Side-chain replacements in a minibinder against a peptidase C39 domain-containing protein

The target is a peptidase C39 domain-containing protein from Gammaproteobacteria.

Target sequence: MRLRSNLKTSLFLACALGLAACSSTPSRLAGLPERVELNGVPTFRSEAYQSGPTSLASMLSQQGIVMTPGLLDKPLHLPGGEADLERNMQVLAREYGLMVYPLEAKLTAVLAQVAAGYPVMARIGGGLWSDAHYVVVVGFNQQKSTVLLRSGMDRRLLMSFSDFESKWKSAGSWAILTQRPSQLPANVDAQRWRDSANATAQAGQERAAAQALKVLAERK

Starting binder sequence: MTLEELEKEIKRIYQEYMNAYLDMEEAKKEGDKEEYKDSKQFYKIEKEILEKLFQEYLKKLNQ

Backbone model:
């Protein structure tokens, strides 16, 4: 009887220690603010728009580039060019002199950029056989474990961290920044930034690319 | 973009401009300072876009 009682007490202590360890500062969210909501990221609500052009227009407009989803149809070869849309959107952003910077497949990588003031364009899916669509991450709340999205007709779509991670992974974990030369990403990977700048130079924006490389070289 | 396509886009952006105004007024009524700040910036951006679309429209009328 006393040995069985001691075994149950040991199991409770092990669980309690595990819970105490889990309740310490969460490593994935350490150093991030409790709540972030970016301002000046517009939305474009029309059933005539596709989610890619809509999200790209939001990304470009918040950079001060006058843009709408309808203005993007011709340069993105829409309708009919949907198979190449993701590539064409990145090429077009580079042609405007922006650094297209791919993010790691970690929620904390996305949240760190939003906390630095940068909206994140991401692809999320509904499942194996459902169409993926593009959204812009513009905020988060750690207490509620939610991200805030611009998503088509919904200017303020709240999604749980777990739901976002699942839908993002289901769509291939694709997320980018579209940065001016002076806007180094949070926790910047120097080689990835150089690769982004070189791609912008190849798109004809050599001055913007050179400035981006200078900003990286002069960072503290 | 054709003149007809530009006219359709102007109508869509005018609707977003009005949406931003209504969002801003609702936020003000509800005392939501964060939403008011965001919707006010949204309103300014949509107004600038709309003005640029009108400038492009006028250019095409003169071609």
């Amino acid at each position: 009887m006393r040995l069985r009682s001691n075994l149950k007490t040991s199991l409770f202590l092990a669980c309690a220690l595990g819970l105490a360890a889990c309740s310490s500062t969460p490593s994935r969210l350490a150093g991030l603010p409790e709540r972030v909501e970016l301002n000046g990221v517009p939305t474009f609500r029309s059933e005539a728009y596709q989610s890619g052009p809509t999200s790209l227009a939001s990304m470009l407009s918040q950079q001060g580039i006058v843009m709408t989803p309808g203005l993007l149809d011709k340069p993105l070869h829409l309708p009919g060019g949907e198979a190449d849309l993701e590539r064409n959107m990145q090429v077009l952003a580079r042609e405007y002199g922006l650094m297209v910077y791919p993010l790691e497949a970690k929620l904390t990588a996305v949240l760190a950029q939003v906390a630095a003031g940068y909206p994140v364009m991401a692809r999320i899916g509904g499942g194996l056989w459902s169409d993926a669509h593009y959204v812009v991450v513009v905020g988060f709340n750690q207490q509620k474990s939610t991200v805030l999205l611009r998503s088509g007709m919904d200017r303020r779509l709240l999604m749980s961290f777990s739901d976002f991670e699942s839908k993002w992974k289901s769509a291939g974990s694709w997320a980018i920044l579209t940065q001016r030369p002076s806007q180094l990403p949070a926790n910047v990977d120097a080689q990835r930034w150089r690769d982004s700048a070189n791609a912008t130079a190849q798109a004809g924006q050599e001055r913007a690319a050179a400035q981006a490389l200078k900003v990286l070289a002069e960072r503290k | 973009m054709t003149l007809e396509e530009l006219e359709k886009e102007i109508k869509r952006i005018y609707q977003e401009y009005m949406n931003a105004y209504l969002d801003m007024e609702e936020a003000k009524k509800e005392g939501d300072k964060e939403e008011y700040k965001d919707s006010k910036q949204f309103y300014k951006i949509e107004k600038e876009i709309l003005e640029k679309l009108f400038q492009e429209y006028l250019k095409k009328l003169n071609q």

All structures and changes in binding described here are computed, not measured.

Ile13→Thr + Asp38→Tyr yields a binder predicted to grip the target far less firmly than the starting design, which serves as the first reference. In the reference, Ile13 rests against target Phe44 and Thr68, and Asp38 forms salt bridges with target Arg150 and Arg155. The mutant has no reliable docked structure, and either the smaller, more polar threonine or the lost charge could be responsible.

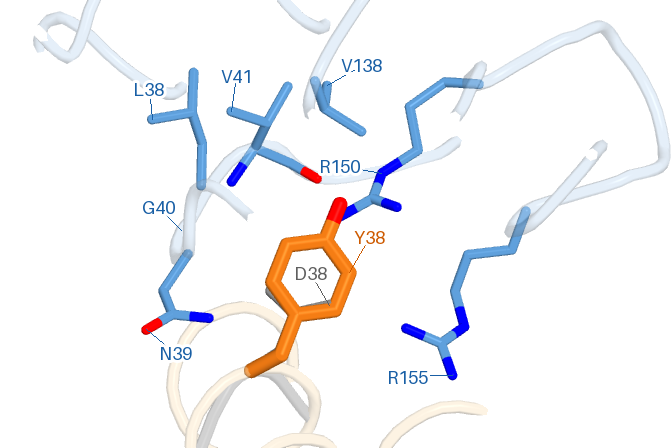
Asp38→Tyr overlaid on the reference pose near target Asn39, Arg150 and Arg155, with the old side chain gray, the new one orange and target residues blue. Each close-up shows one of several predicted models, with close polar atoms joined by dashes; a bond that most other predictions lack is treated as absent in the text.

The Ile13→Phe + Lys37→Ala mutant is likely to bind much less avidly than the reference. Phe13 keeps the isoleucine's partners, and Lys37 only grazes target Asn39 to begin with. Binder Glu9, however, loses its packing on target Tyr49 and its hydrogen bond to the target Gly70 backbone. The larger ring may disturb its neighbours, although the contacts do not clearly explain so large a loss.

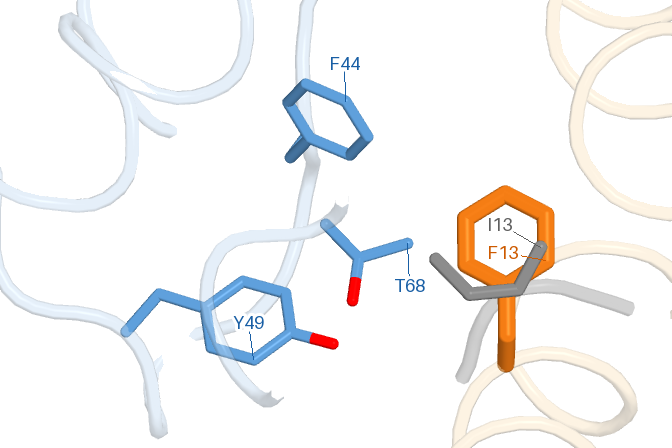
Ile13→Phe with target Phe44, Tyr49 and Thr68.

Asn19→Leu + Asp38→Tyr + Gln41→His is predicted to impair binding severely. Leu19 gains packing on target Arg45, but Tyr38 gives up the aspartate's salt bridges to lie against target Glu37 and Asn39. His41 bonds to the backbone of target Asn39 instead of Gly40. Farther along the second helix, contacts with target Val66 and Leu71 disappear, suggesting a poorer fit for that helix.

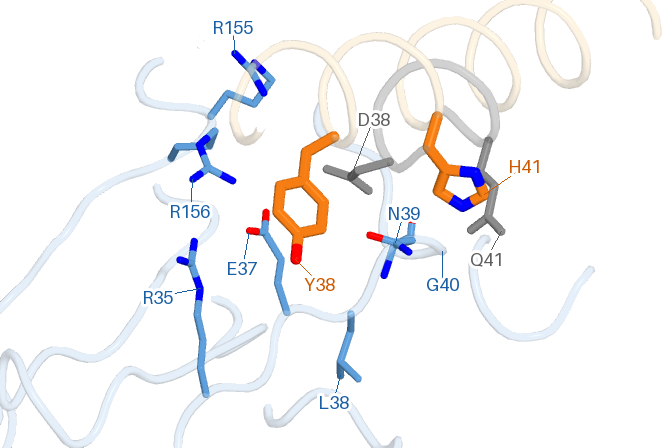
Asp38→Tyr and Gln41→His with target Glu37, Asn39, Gly40, Arg155 and Arg156.

For the Glu34→Gln + Glu46→Thr + Glu48→Lys mutant, binding probably deteriorates sharply. Gln34 hydrogen-bonds to target Asn39 and Lys48 still touches target Val66, while Thr46 makes no lasting contact. Binder Glu35 loses its salt bridge to target Arg156, and Asp38 its bond to the target Gly40 backbone. Removing three acidic groups may be unfavorable against this arginine-rich surface.

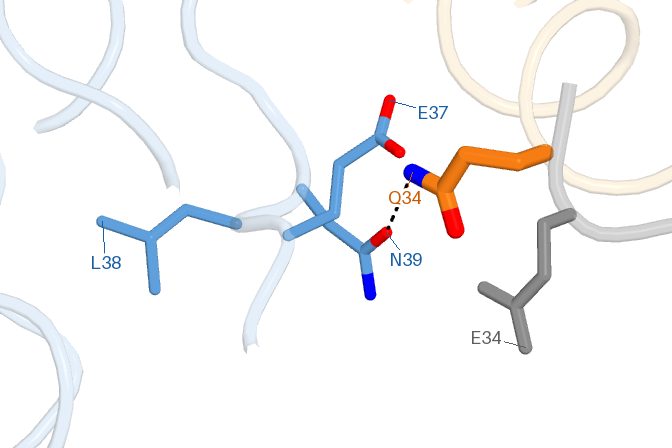
Glu34→Gln with target Glu37, Leu38 and Asn39.

Carrying Glu9→Gln + Asp38→His, the binder is expected to attach far less firmly, and no dependable pose emerges. Reference Glu9 hydrogen-bonds to target Tyr49, Thr68 and the Gly70 backbone, an arrangement that may need a carboxylate rather than an amide. Asp38 loses its charge at the same time, so this mutant cannot separate the two effects.

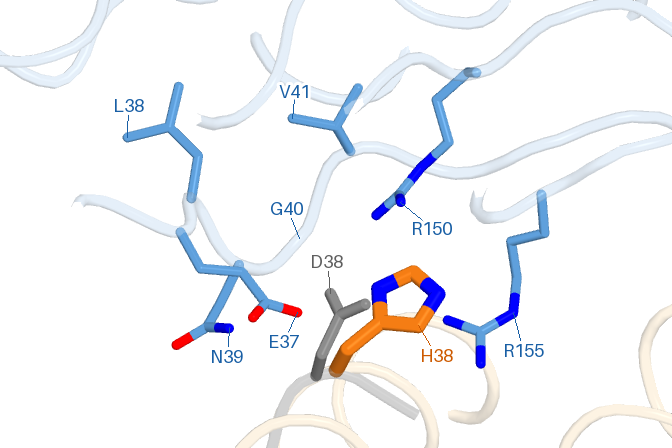
Asp38→His overlaid on the reference pose near target Asn39, Arg150 and Arg155.

Glu16→Pro + Ile49→Val yields a binder modelled to grip less firmly, and in a different pose. Pro16 meets target Gln50 in place of the glutamate's salt bridge to target Arg45, while Val49 moves from target Phe44 and Val66 to Leu71. Proline lacks a backbone NH and may also distort the first helix.

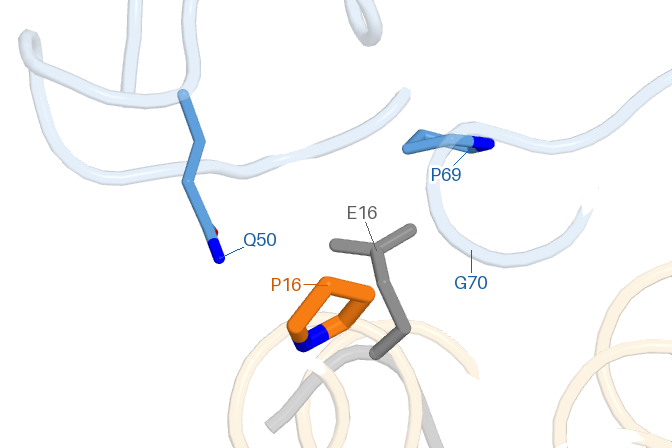
Glu16→Pro near target Gln50, Pro69 and Gly70, with the reference binder overlaid on the new pose.

The Arg12→Ile + Glu48→Arg + Leu53→Gln mutant is likely to bind far less avidly. The original side chains lie against target Tyr49, Val66 and Leu71, respectively, and the mutant cannot be placed with confidence. A polar glutamine beside target Leu71 and the charge reversal at position 48 are both plausible liabilities.

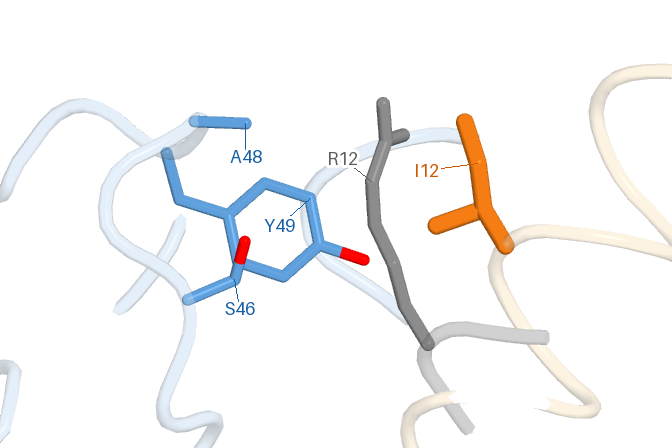
Arg12→Ile with target Ser46, Ala48 and Tyr49.

Ile49→Met, a lone replacement, is predicted to impair binding. Methionine keeps the contact with target Phe44 but not Val66, and binder Glu16 and Glu35 lose some of their interactions. The branched, more rigid isoleucine probably fits this hydrophobic patch better than a flexible chain does.

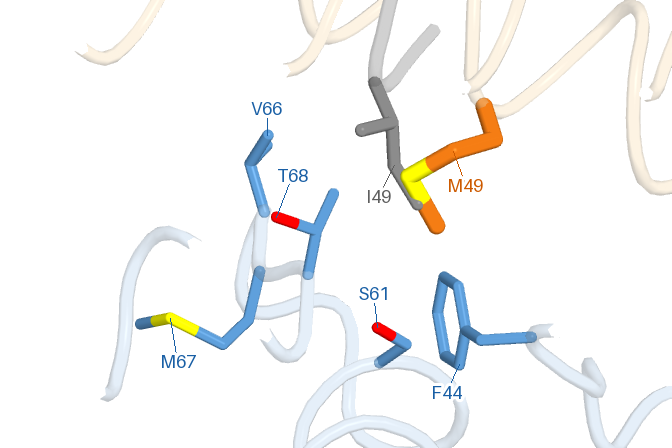
Ile49→Met with target Phe44, Val66 and Thr68.

For the Ala20→Ser + Asp23→Glu mutant, binding probably improves, and it becomes the reference. Ser20 hydrogen-bonds to target Arg155 where alanine makes no stable contact, and the longer Glu23 retains the salt bridges to target Arg45 and Arg155. Binder Glu16 now also pairs with Arg155, while Glu35 lets go of it. The pair appears to gather more oxygen atoms from the first helix around this arginine, though neither replacement is tested alone.

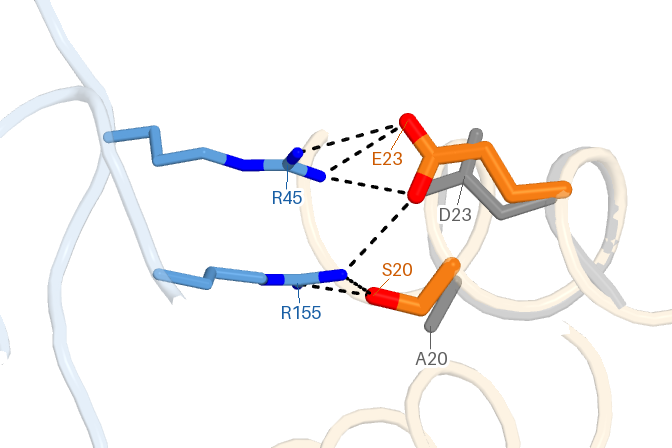
Asp23→Glu and Ala20→Ser with target Arg45 and Arg155, the previous reference overlaid on the new pose.

Carrying Asp38→His in addition, the binder is expected to attach more firmly, and this replacement is kept. In the reference carrying Ser20 and Glu23, Asp38 pairs with target Arg156 but sits close to the like-charged target Glu37. Histidine hydrogen-bonds to Arg156 and lies against it, presumably without that repulsion. The earlier loss with His38 may therefore reflect the accompanying Glu9→Gln, or the different surroundings of position 38 in the starting design.

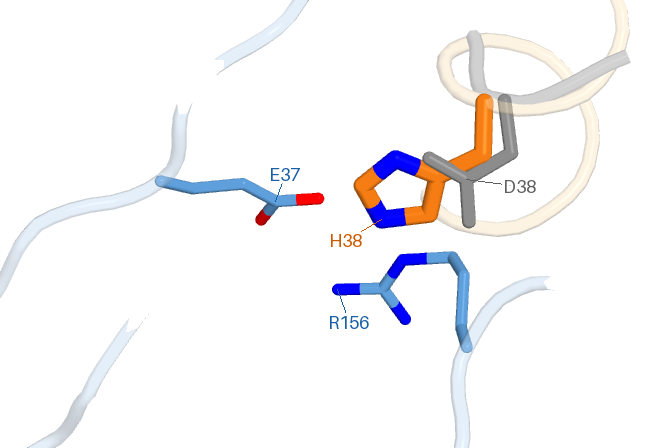
Asp38→His with target Glu37 and Arg156.

Arg12→Gln yields a binder predicted to grip about as firmly as the reference, which stays unchanged. Glutamine maintains the packing on target Tyr49 and adds a hydrogen bond to target Ser46, while binder Phe42 loses touch with target Thr43. A positive charge seems dispensable at position 12.

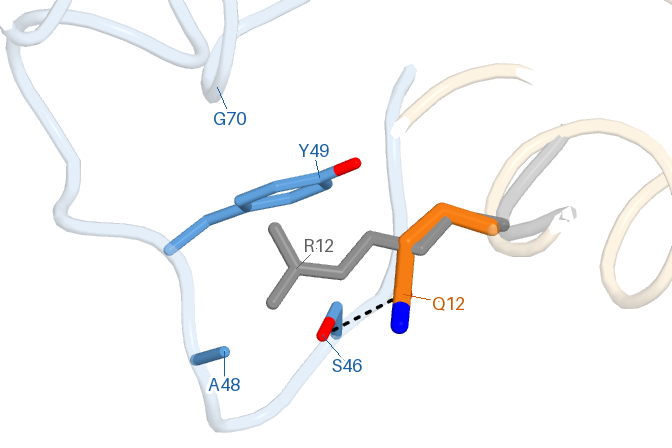
Arg12→Gln with target Ser46, Ala48 and Tyr49.

The Glu9→Trp + Gln41→Leu + Phe42→Gln mutant is likely to bind far less avidly, and its placement is uncertain. Tryptophan is poorly suited to reproduce the hydrogen bonds of Glu9, and Gln42 removes a ring that rests against target Thr43, Arg150, Arg155 and Arg156. Leu41 also puts a nonpolar group beside target Asn39. Any of these may contribute.

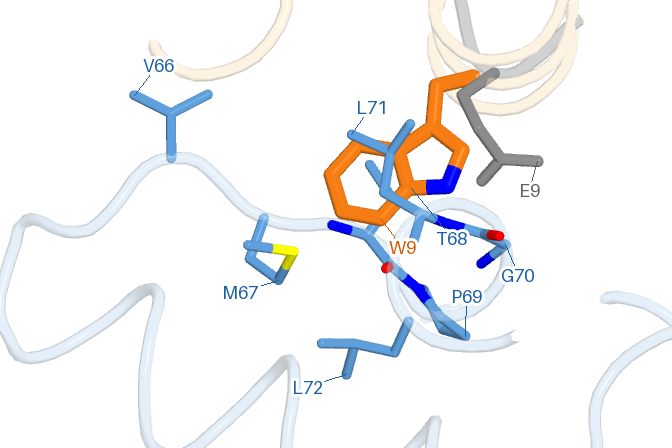
Glu9→Trp overlaid on the reference pose near target Thr68, Gly70 and Leu71.

Glu16→Leu + Phe42→Val + Glu46→Lys is predicted to impair binding greatly, again leaving no credible pose. In the reference, both glutamates pair with target Arg155, and Glu16 with target Arg45 as well. Losing these acids, adding a positive charge and shrinking Phe42 probably undermine the fit around the arginines together.

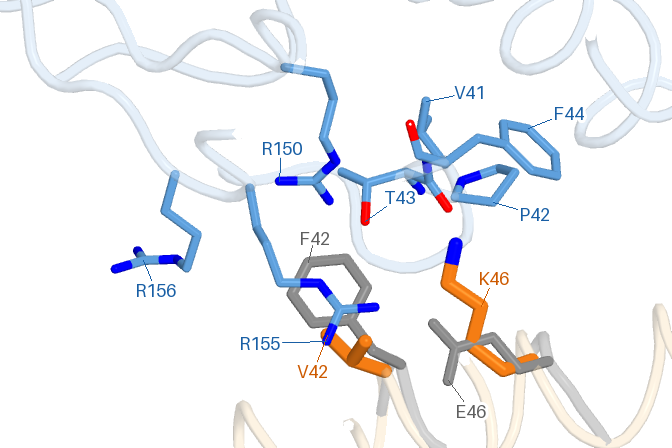
Phe42→Val and Glu46→Lys overlaid on the reference pose near target Thr43, Arg150, Arg155 and Arg156.

For the Glu5→Asp + Arg12→Phe + Lys52→Arg mutant, binding probably improves, and all three replacements pass into the reference. Asp5 preserves the salt bridge to target Lys74. Phe12 spreads across target Phe44, Arg45, Ser46 and Tyr49, where arginine reaches only Tyr49. Arg52 leaves target Val66, which binder Glu56 now touches, to bond with the target Ser61 backbone. The broader aromatic contact and the new bond are both plausible sources of the gain.

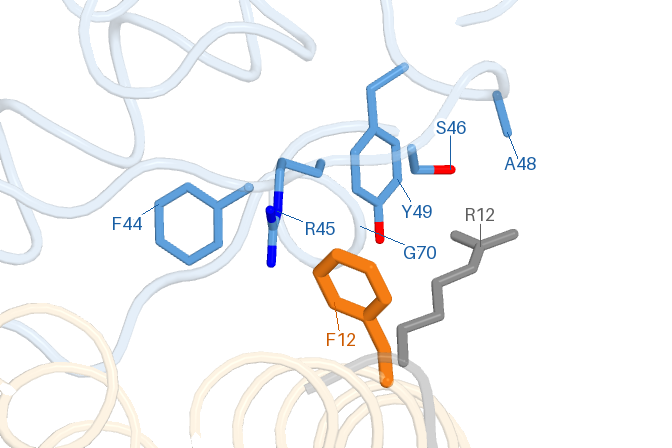
Arg12→Phe with target Phe44, Arg45, Ser46 and Tyr49.

Carrying Leu6→Asn + Ile45→Val + Arg52→Phe, the binder is expected to attach much less firmly. Asn6 abandons the leucine's contact with target Leu71, while Val45 still covers target Gly40 and Pro42. Phe52 trades the bond to target Ser61 for packing on Val66, from which binder Leu53 and Glu56 withdraw. The combined loss of nonpolar contact and a polar anchor may account for the result.

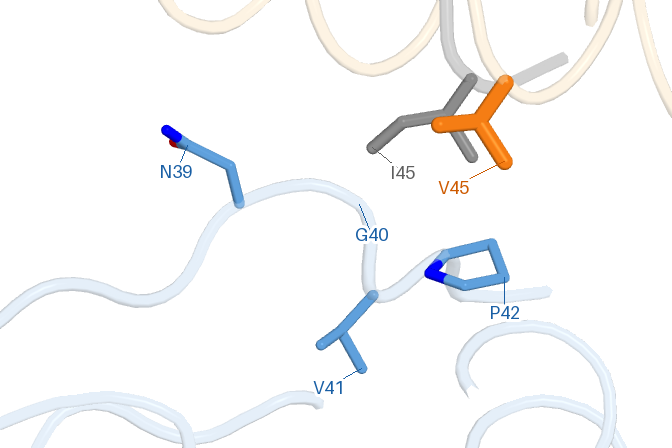
Ile45→Val with target Asn39, Gly40, Val41 and Pro42.

Glu9→Lys + Glu16→Pro yields a binder predicted to grip far less firmly, with no trustworthy pose. Lysine cannot accept the hydrogen bonds that Glu9 is placed to receive from target Tyr49 and Thr68. Proline removes the salt bridge to target Arg45 and probably strains the helix.

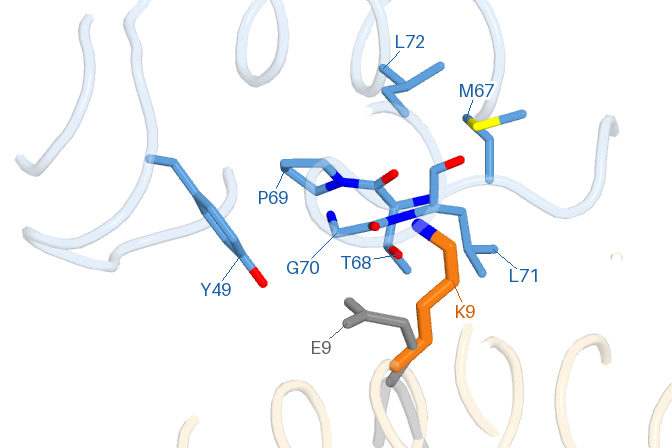
Glu9→Lys overlaid on the reference pose near target Tyr49, Thr68, Gly70 and Leu71.

The best design overall carries Glu5→Asp + Arg12→Phe + Ala20→Ser + Asp23→Glu + Asp38→His + Lys52→Arg. It has a confidently modelled interface and is predicted to bind far more strongly than the starting design.

Final binder sequence: MTLEDLEKEIKFIYQEYMNSYLEMEEAKKEGDKEEYKHSKQFYKIEKEILERLFQEYLKKLNQ

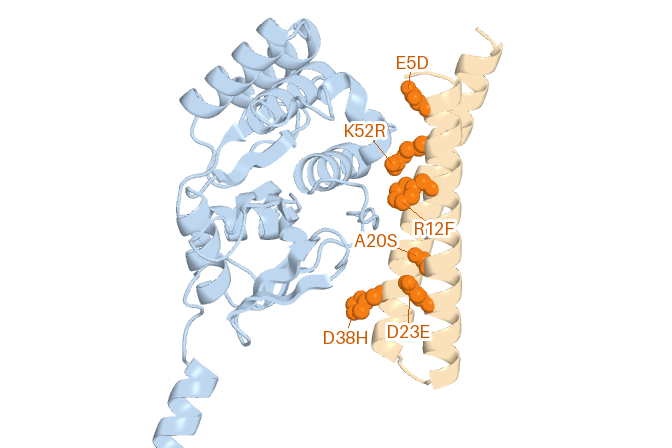
The final complex, with the target pale blue, the binder pale orange and side chains that differ from the start as orange spheres.

Against this target, the predictions favor acidic binder residues at 16, 23 and 46, with Ser20, around target Arg45 and Arg155, and an acid at 5 facing target Lys74. They favor Glu9 for hydrogen bonds to target Tyr49 and Thr68, and Arg52 for the target Ser61 backbone. With Ser20 and Glu23 present, histidine is preferred to aspartate at 38, between target Glu37 and Arg156. Aromatic rings suit position 12, over target Phe44 and Tyr49, and position 42, against the target arginines. Aliphatic Leu6, Ile13, Ile45, Ile49 and Leu53 cover the patch formed by target Pro42, Phe44, Val66, Thr68 and Leu71.

The predictions disfavor methionine at 49. They also argue against replacing Glu9 or Ile13, placing proline at 16 or tyrosine at 38, shrinking Phe42, making positions 6 or 53 polar, and removing acids that face the target's Arg45 and Arg155, although these cautions rest on mutants with several replacements at once.